The target is a DUF1330 domain-containing protein from Cellvibrionaceae.

Target sequence: MRSYIHVDVNIKDMERFKEYAARIPEIIEKHGGRYIVKGAEPKVIRSSDRIPQYVVVIEFPSVENADNFIKERESFGLTELFNQSTEGRILSVEGCI

Starting nanobody, numbered sequentially along the chain: QVQLVESGGGLVQAGGSLRLSCAASGFTIRNGIMYWYRQAPGKEREWVAAISGGNGYTRYADSVKGRFTISRDNAKNTVYLQMNSLKPEDTAVYYCNVLLFLRGGGFASYWGQGTQVTVSA

Here is the predicted structure of the unmutated complex.
Amino acid sequence: MRSYIHVDVNIKDMERFKEYAARIPEIIEKHGGRYIVKGAEPKVIRSSDRIPQYVVVIEFPSVENADNFIKERESFGLTELFNQSTEGRILSVEGCI
Amino acid sequence: QVQLVESGGGLVQAGGSLRLSCAASGFTIRNGIMYWYRQAPGKEREWVAAISGGNGYTRYADSVKGRFTISRDNAKNTVYLQMNSLKPEDTAVYYCNVLLFLRGGGFASYWGQGTQVTVSA
């Protein structure tokens, strides 16, 4: 079963977010991940809470690959850089096909 | 050609107010995120405020919440920073910035030249 990392954010500090965005793709690729969604300004059909400015979905071959990606992301201090520059959430979800 | 031109800086006493303007050309401010940054002498440039081009969603750094308000006038293609209850520590060059989203999920950013704000005790 493939695994997916869903991110939706509002970007606060653009310079710190750009630093994060420049460093994260190498770690994604190392763990077999690929972007399948990178979309700005999503069309709102309905929302009962925060409306994100930017949505990312990253596909991984397995839950283990995704978990290893999260561990390495944390070990390089990228969690702090992301948290300081954005408001939003990161979810890990197993796929259904 | 993208350009951002700040104006409205100056000298003001502590407790006073000032309104900065950022006139944009070469793009429509609704198509990106508009920012104010500031840089005090000897310090790193820091984020102050942001307004989303689409829905007008605003965010502020903790140091300015409740005192500063970012706004826009889409017809004039202009973003504003209303600064109230100014403190000497607000003294800095204030920069306007835009983050434009590109096809394929990339982005580009552009800076103005800045406007000086000086807050005297």
């Amino acid at each position: 079963m493939r695994s997916y990392i869903h991110v939706d954010v509002n970007i606060k500090d653009m310079e710190r977010f750009k630093e994060y965005a420049a460093r994260i793709p190498e770690i994604i690729e190392k763990h077999g991940g690929r972007y399948i969604v990178k979309g700005a300004e999503p069309k709102v059909i309905r929302s009962s809470d925060r409306i994100p400015q930017y949505v990312v979905v990253i596909e991984f071959p397995s839950v283990e690959n995704a978990d290893n990606f999260i561990k390495e992301r944390e070990s390089f201090g990228l969690t702090e850089l992301f948290n300081q520059s954005t408001e939003g959430r990161i979810l890990s979800v197993e796929g259904c096909i | 050609q993208v350009q951002l031109v700040e104006s409205g800086g100056g000298l003001v006493q502590a407790g006073g107010s000032l309104r900065l303007s950022c006139a944009a050309s070469g793009f429509t401010i609704r198509n990106g995120i508009m920012y104010w940054y500031r840089q005090a002498p000897g310090k790193e440039r820091e984020w102050v405020a942001a307004i989303s081009g689409g829905n007008g969603y605003t965010r502020y750094a903790d140091s300015v919440k409740g005192r500063f308000t970012i706004s826009r006038d889409n017809a004039k293609n202009t973003v504003y920073l209303q600064m109230n209850s100014l403190k000497p520590e607000d003294t800095a060059v204030y920069y306007c910035n835009v983050l434009l989203f590109l096809r394929g999920g990339g982005f580009a950013s552009y800076w103005g030249q800045g406007t000086q704000v000086t807050v005297s005790a």

All structures and binding effects here are computed predictions, and none was measured.

The first variant, Y35L/R59T, underperforms the starting nanobody in silico. Binder Tyr35, in CDR1, hydrogen-bonds to the backbone of target Ile11 and rests against Met14, while Arg59, in CDR2, forms a salt bridge with target Glu87. Leucine lacks the hydroxyl and threonine the charge, and the variant cannot be placed reliably. The starting design remains the parent sequence, the best so far.

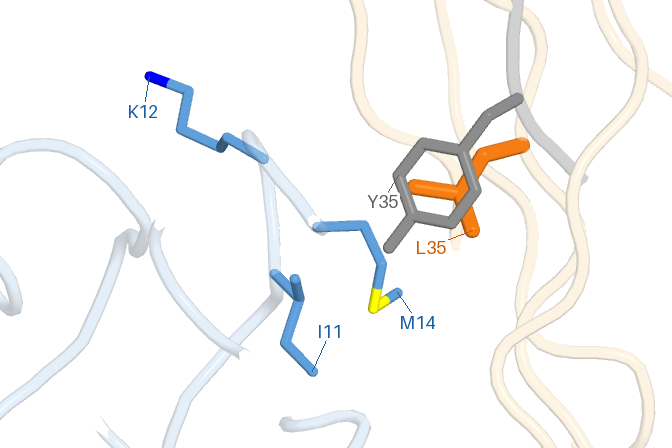
Y35L beside target Ile11, Lys12 and Met14, with the old side chain gray, the new one orange and target residues blue. Throughout, dashed lines are the polar contacts of just the one model drawn; some don't hold up in repeat predictions, and the text doesn't count them.

Y57K/F101E is inferior by the score. In the parent sequence, Tyr57 of CDR2 touches target Asn10 and hydrogen-bonds to Glu87, and Phe101 of CDR3 covers target Ile11, Ala40 and Tyr54. No dependable pose emerges. A carboxylate may be ill suited to that largely nonpolar patch, which borders target Glu41.

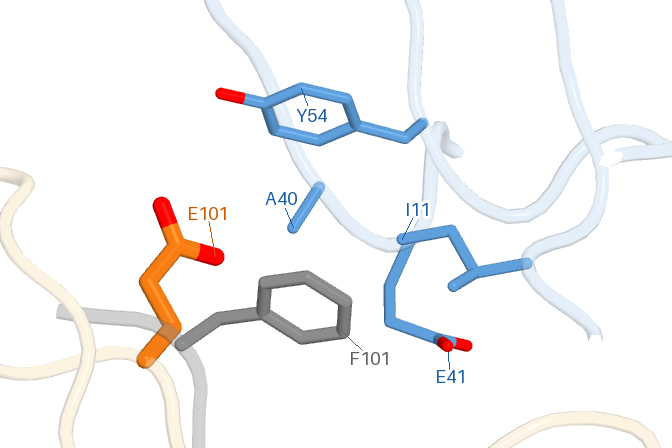
F101E, laid onto the earlier pose, with target Ile11, Ala40, Glu41 and Tyr54.

With Y35M/F101I, the modelled interface deteriorates sharply, and the binding mode becomes uncertain. Both replacements are hydrophobic, but methionine cannot reproduce the tyrosine's hydrogen bond to target Ile11, and β-branched isoleucine differs in shape from the ring it replaces. Nonpolar character alone appears insufficient.

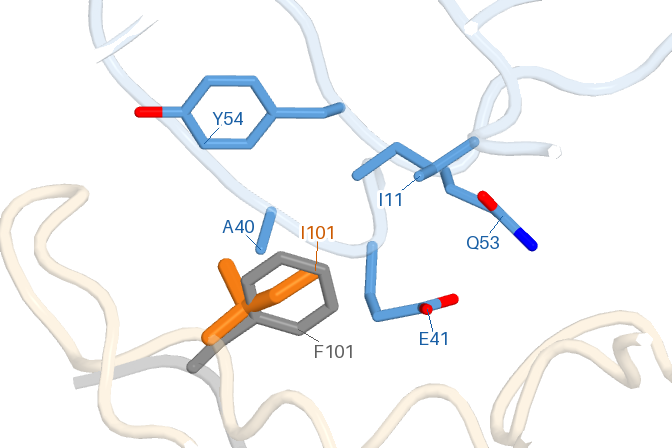
F101I with target Ile11, Ala40, Glu41, Gln53 and Tyr54.

N97Y/L99F is predicted to destabilize the complex. Both CDR3 positions face target Met14, which Asn97 grazes and Leu99 contacts directly. Adding aromatic rings here may crowd the methionine, although the pose is too uncertain to show it.

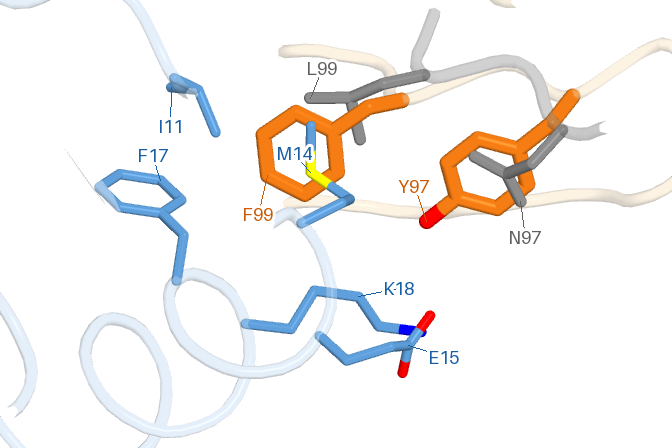
N97Y/L99F with target Ile11, Met14, Glu15, Phe17 and Lys18.

Y35F/G104L underperforms by a wide margin in silico and yields no trustworthy pose. Phenylalanine keeps the ring but removes the hydroxyl that bonds to target Ile11. Binder Gly104 only brushes target Lys38, yet leucine there could restrict the shape of CDR3, so the loss cannot be assigned to the hydroxyl alone.

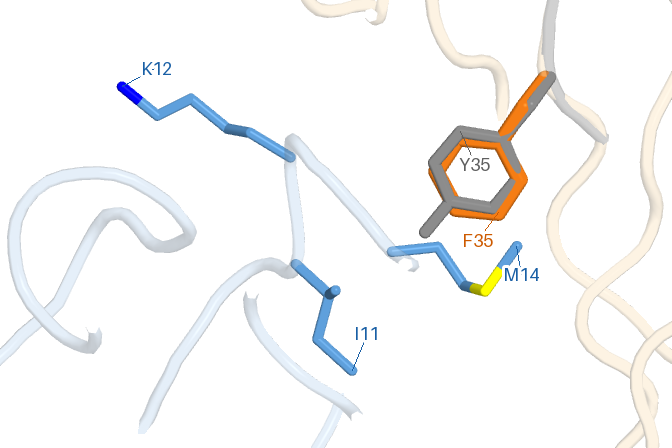
Y35F, laid onto the earlier pose, with target Ile11, Lys12 and Met14.

G105A/F107L is far inferior by the score. In the parent's CDR3, the Gly105 backbone hydrogen-bonds to target Tyr54, and Phe107 lies against the target helix at Phe17 and Lys18. The variant has no settled placement. Alanine may constrain the loop, and leucine offers the helix a smaller surface.

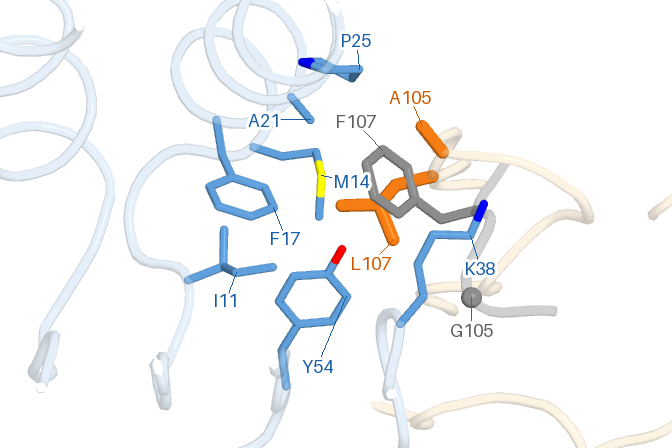
G105A/F107L with target Ile11, Met14, Phe17, Ala21, Pro25, Lys38 and Tyr54.

A50L/S52M is predicted to destabilize the complex greatly, again leaving the pose unresolved. Within CDR2, Ala50 has no lasting contact with the target, whereas Ser52 hydrogen-bonds to target Glu41. Methionine gives up that hydroxyl, and both mutations add bulk where room may be limited.

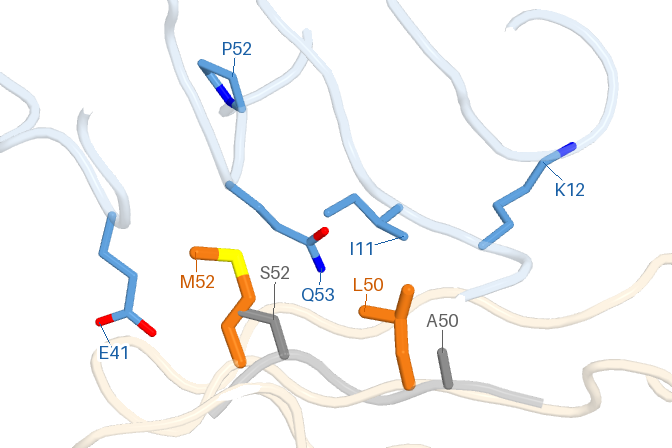
A50L/S52M with target Ile11, Lys12, Glu41, Pro52 and Gln53.

With N55Y/F101R, the modelled interface improves greatly, and this variant becomes the parent sequence. Asn55 of CDR2 scarcely reached target Ile51. In a shifted pose, Tyr55 lies along target Glu41, Pro42 and Lys43, and its backbone hydrogen-bonds to Glu41. Arg101 retains only Ala40 of the phenylalanine's target partners, and the binder gives up its Tyr37 hydrogen bond to target Asp13 and its Gly105 bond to target Tyr54. The tyrosine's broad contact plausibly outweighs these losses, but the mutations are not separated.

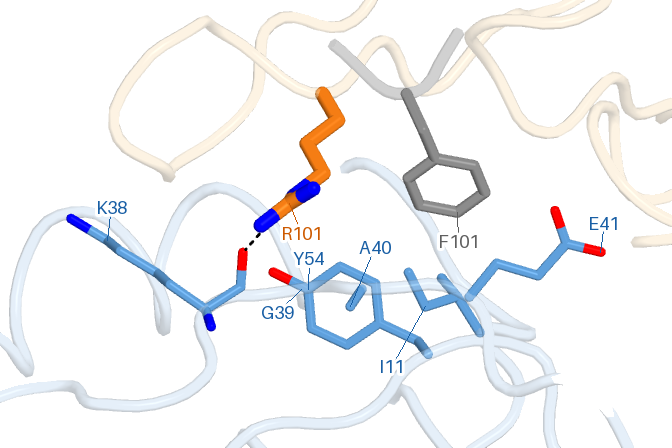
F101R with target Ile11, Lys38, Gly39, Ala40, Glu41 and Tyr54.

G54K/R59E outperforms the new parent in silico and is carried forward. Binder Lys54 keeps the glycine's backbone hydrogen bond to target Glu41 and adds side-chain contact, while binder Gly53 gains a backbone bond to the same residue. Glu59 trades the salt bridge with target Glu87 for one with Lys12 and hydrogen-bonds to Asn10. Flanked by opposite charges, position 59 can pair either way, and the new bonds may offset having an acid near Glu87.

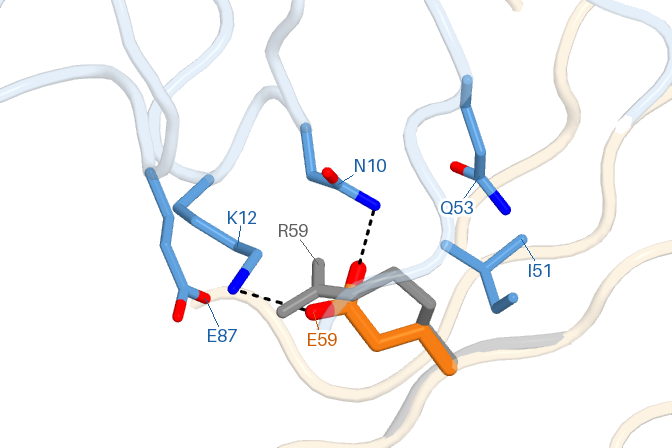
R59E with target Asn10, Lys12, Ile51, Gln53 and Glu87.

I33L/L99G is inferior by the score, and the parent sequence stands. In CDR1, Leu33 touches target Gln53 just as isoleucine did. Gly99, however, loses the leucine's contact with target Tyr54 and hardly meets Met14, and binder Phe107 slips away from target Lys18 and Ala21. The missing side chain probably leaves a nonpolar gap.

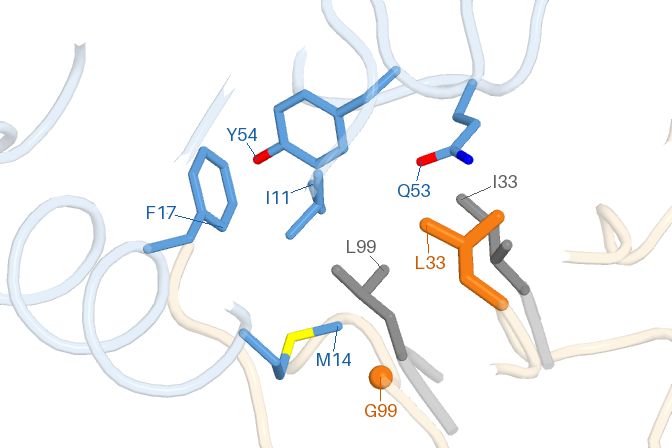
I33L/L99G with target Ile11, Met14, Phe17, Gln53 and Tyr54.

Y57F/L99T is predicted to destabilize the complex severely. By now binder Tyr57 rests on target Val44 and Ile51 and hydrogen-bonds to the Val44 backbone, a bond that a phenylalanine side chain cannot make. Threonine puts a shorter, polar group where Leu99 met target Met14 and Tyr54. Either could matter, and no reliable pose is available to distinguish them.

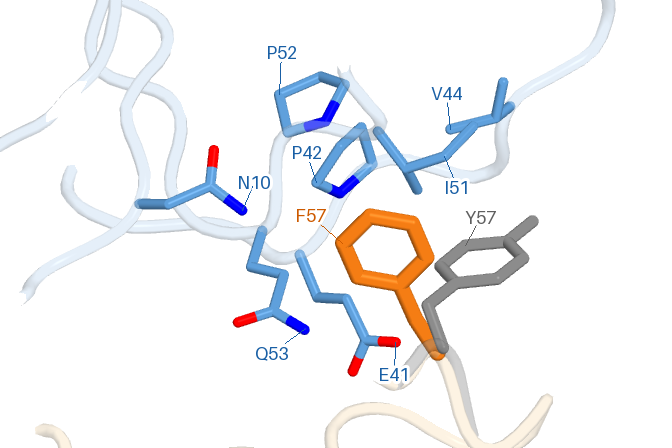
Y57F, laid onto the earlier pose, with target Asn10, Glu41, Pro42, Val44, Ile51, Pro52 and Gln53.

I33F/S109R underperforms heavily in silico, with no credible placement. Ile33 ordinarily sits against target Gln53, and Ser109 of CDR3 against target Met14 and Lys18. Both replacements are larger and may not fit, and arginine would also bring positive charge toward the lysine.

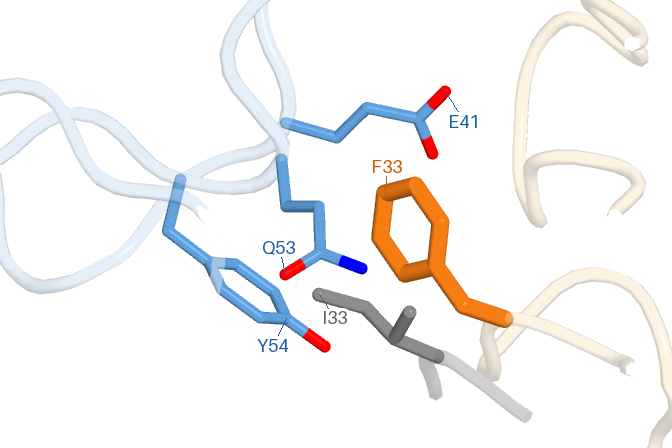
I33F with target Glu41, Gln53 and Tyr54.

With Y55N/F107L, the modelled interface deteriorates. Asn55 makes only glancing contact with target Glu41 and Pro42, and the hydrogen bonds from binder Ser52 to target Glu41 and binder Tyr57 to target Val44 disappear. Where Phe107 spanned target Phe17, Lys18, Ala21 and Tyr54, leucine keeps only Tyr54. Both rings seem to supply coverage that the smaller residues cannot.

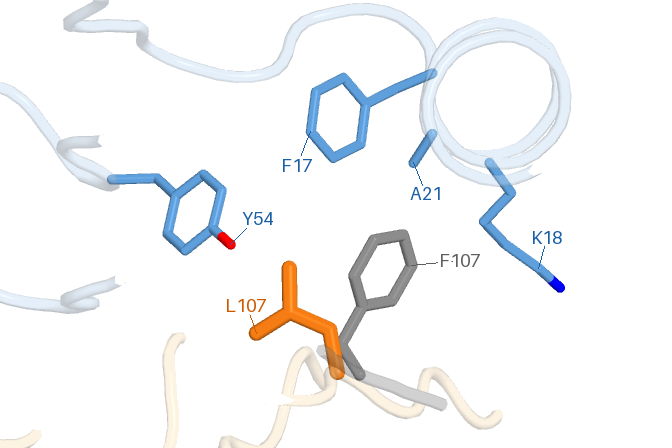
F107L with target Phe17, Lys18, Ala21 and Tyr54.

G53N/F107W is far inferior by the score. Binder Asn53 preserves the backbone hydrogen bond to target Glu41. Trp107 leaves the helix and lies against target Gly39 and Tyr54, while binder Leu99 loses its own contact with Tyr54. The indole may be too large for the phenylalanine's site, though an effect of the lost glycine is not excluded.

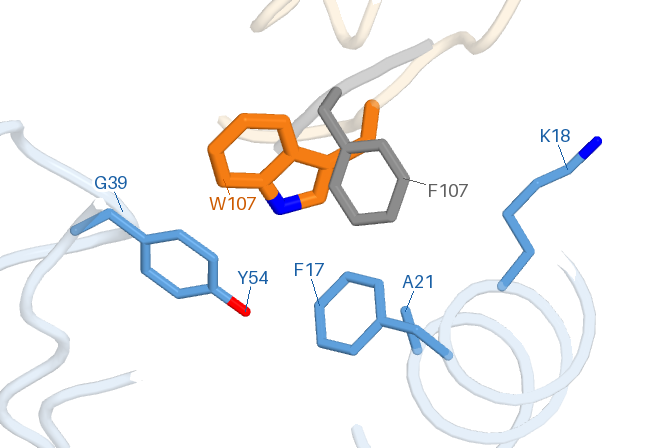
F107W with target Phe17, Lys18, Ala21, Gly39 and Tyr54.

R101L/A108D is predicted to stabilize the complex and becomes the parent sequence. In the preceding parent, Arg101 forms a salt bridge with target Glu41 and a hydrogen bond to the Gly39 backbone. Leucine gives these up and nestles against target Ala40, Glu41 and Tyr54, while binder Tyr35 and Leu99 gain contact with target Ile11. Closer nonpolar fit may be worth more than an exposed ion pair. Neither alanine nor aspartate at CDR3 position 108 steadily touches the target, so contacts do not explain any part it plays.

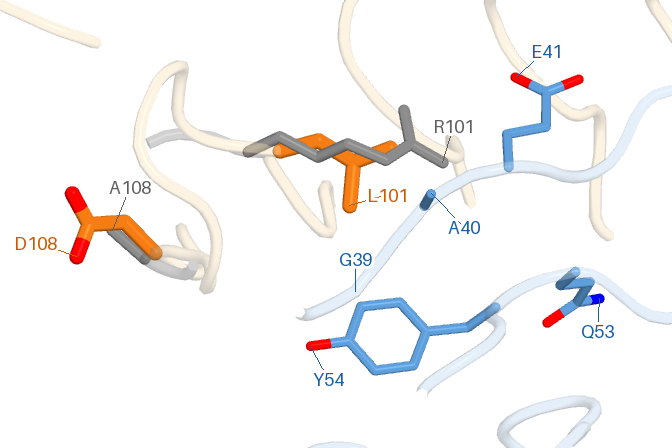
R101L/A108D with target Gly39, Ala40, Glu41, Gln53 and Tyr54.

Y35L/F107L underperforms this parent markedly in silico. Tyr35 now contacts target Ile11, Met14 and Gln53 and hydrogen-bonds to Gln53, whereas leucine merely skims them. Leu107 holds on to target Phe17 alone. The backbone hydrogen bond between binder Gly106 and target Lys38 also goes, as does the bond from framework Tyr37 to target Met14, suggesting that the rings help seat their neighbours.

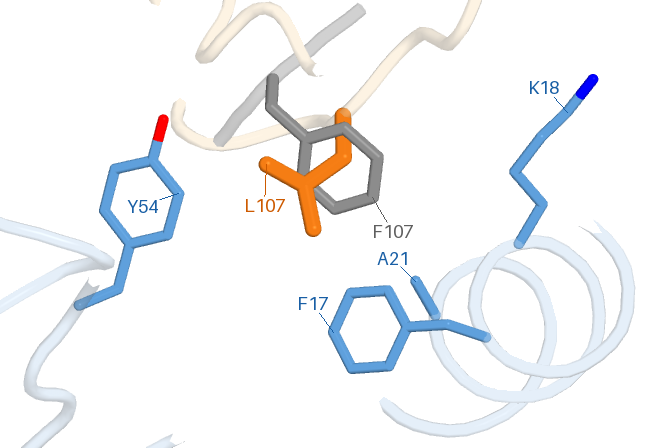
F107L with target Phe17, Lys18, Ala21 and Tyr54.

With S52D/Y57N, the modelled interface deteriorates and the nanobody adopts a different pose. Asp52 hydrogen-bonds to target Tyr54 instead of Glu41, whose like charge may repel it. Asn57 abandons the tyrosine's site on target Val44 and Ile51 and has only faint contact with Ile11, Met14 and Gln53.

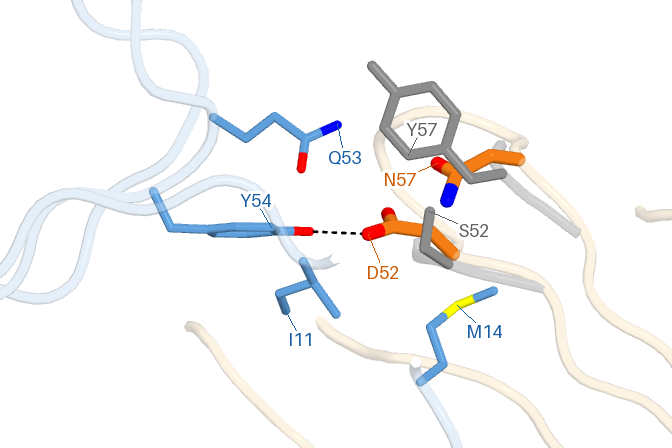
S52D/Y57N, with the old binder laid onto the new pose, beside target Ile11, Met14, Gln53 and Tyr54.

L101H/F107M is predicted to destabilize the complex. His101 turns to target Gly39 and hydrogen-bonds to its backbone, giving up the leucine's contacts with Ala40, Glu41 and Tyr54. Met107 reaches only target Phe17, and the bond from binder Gly106 to target Lys38 is lost. The new polar contact apparently fails to repay the lost packing.

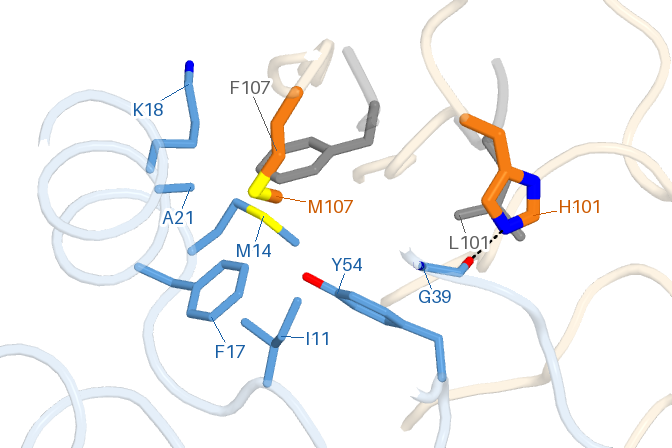
L101H/F107M with target Ile11, Met14, Phe17, Lys18, Ala21, Gly39 and Tyr54.

Y55N/E59R is inferior by the score. Asn55 hydrogen-bonds to target Glu41 and Pro42 but loses the ring's contact along Glu41 to Lys43. Arg59 regains the salt bridge with target Glu87 at the expense of the glutamate's bonds to Asn10, Lys12 and Gln53. Binder Ser52 and Tyr57 again lose their hydrogen bonds, as in the earlier Y55N variant, which suggests that Tyr55 helps hold CDR2 in place.

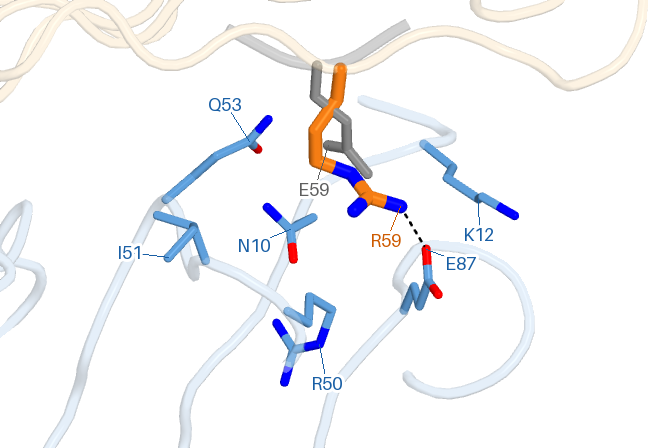
E59R with target Asn10, Lys12, Arg50, Ile51, Gln53 and Glu87.

The best design overall carries G54K/N55Y/R59E/F101L/A108D. It is far superior to the starting nanobody by the score, and its interface is predicted with confidence.

Final sequence: QVQLVESGGGLVQAGGSLRLSCAASGFTIRNGIMYWYRQAPGKEREWVAAISGKYGYTEYADSVKGRFTISRDNAKNTVYLQMNSLKPEDTAVYYCNVLLLLRGGGFDSYWGQGTQVTVSA

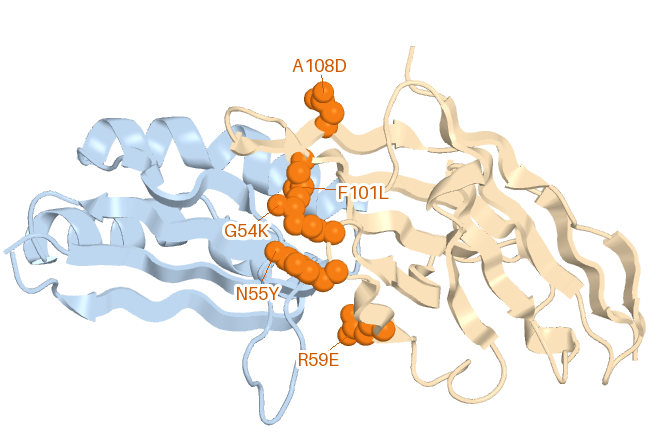
The final complex, with the target pale blue, the binder pale orange and side chains that differ from the start as orange spheres.

Because the mutations came in pairs, the preference at any single position is an inference. The predictions favor a binder that covers the target's nonpolar surface with closely fitting side chains: Tyr35 against target Ile11, Met14 and Gln53, Leu99 against Ile11, Met14 and Tyr54, Leu101 against Ala40 and Tyr54, and Phe107 against the helix at Phe17, Lys18 and Ala21. Framework Tyr37, Trp47 and Trp111 extend this contact over target Lys12, Met14 and Glu15.

In CDR2, the predictions favor surrounding target Glu41 with hydrogen bonds from a small, neutral Ser52 and the backbone of binder residues 53 to 55. They also favor Tyr55 along target Glu41 to Lys43, Tyr57 with its hydroxyl available to the backbone of target Val44, and Glu59 facing target Asn10, Lys12 and Gln53.

They disfavor replacing the tyrosines at binder positions 35, 55 and 57, making residue 99 or 107 either smaller or larger, adding bulk at 52 or 109, and placing an acid at 52 or 101 near target Glu41. On this target, the models tend to favor a well-fitted ring or leucine over an extra polar bond gained at the cost of packing.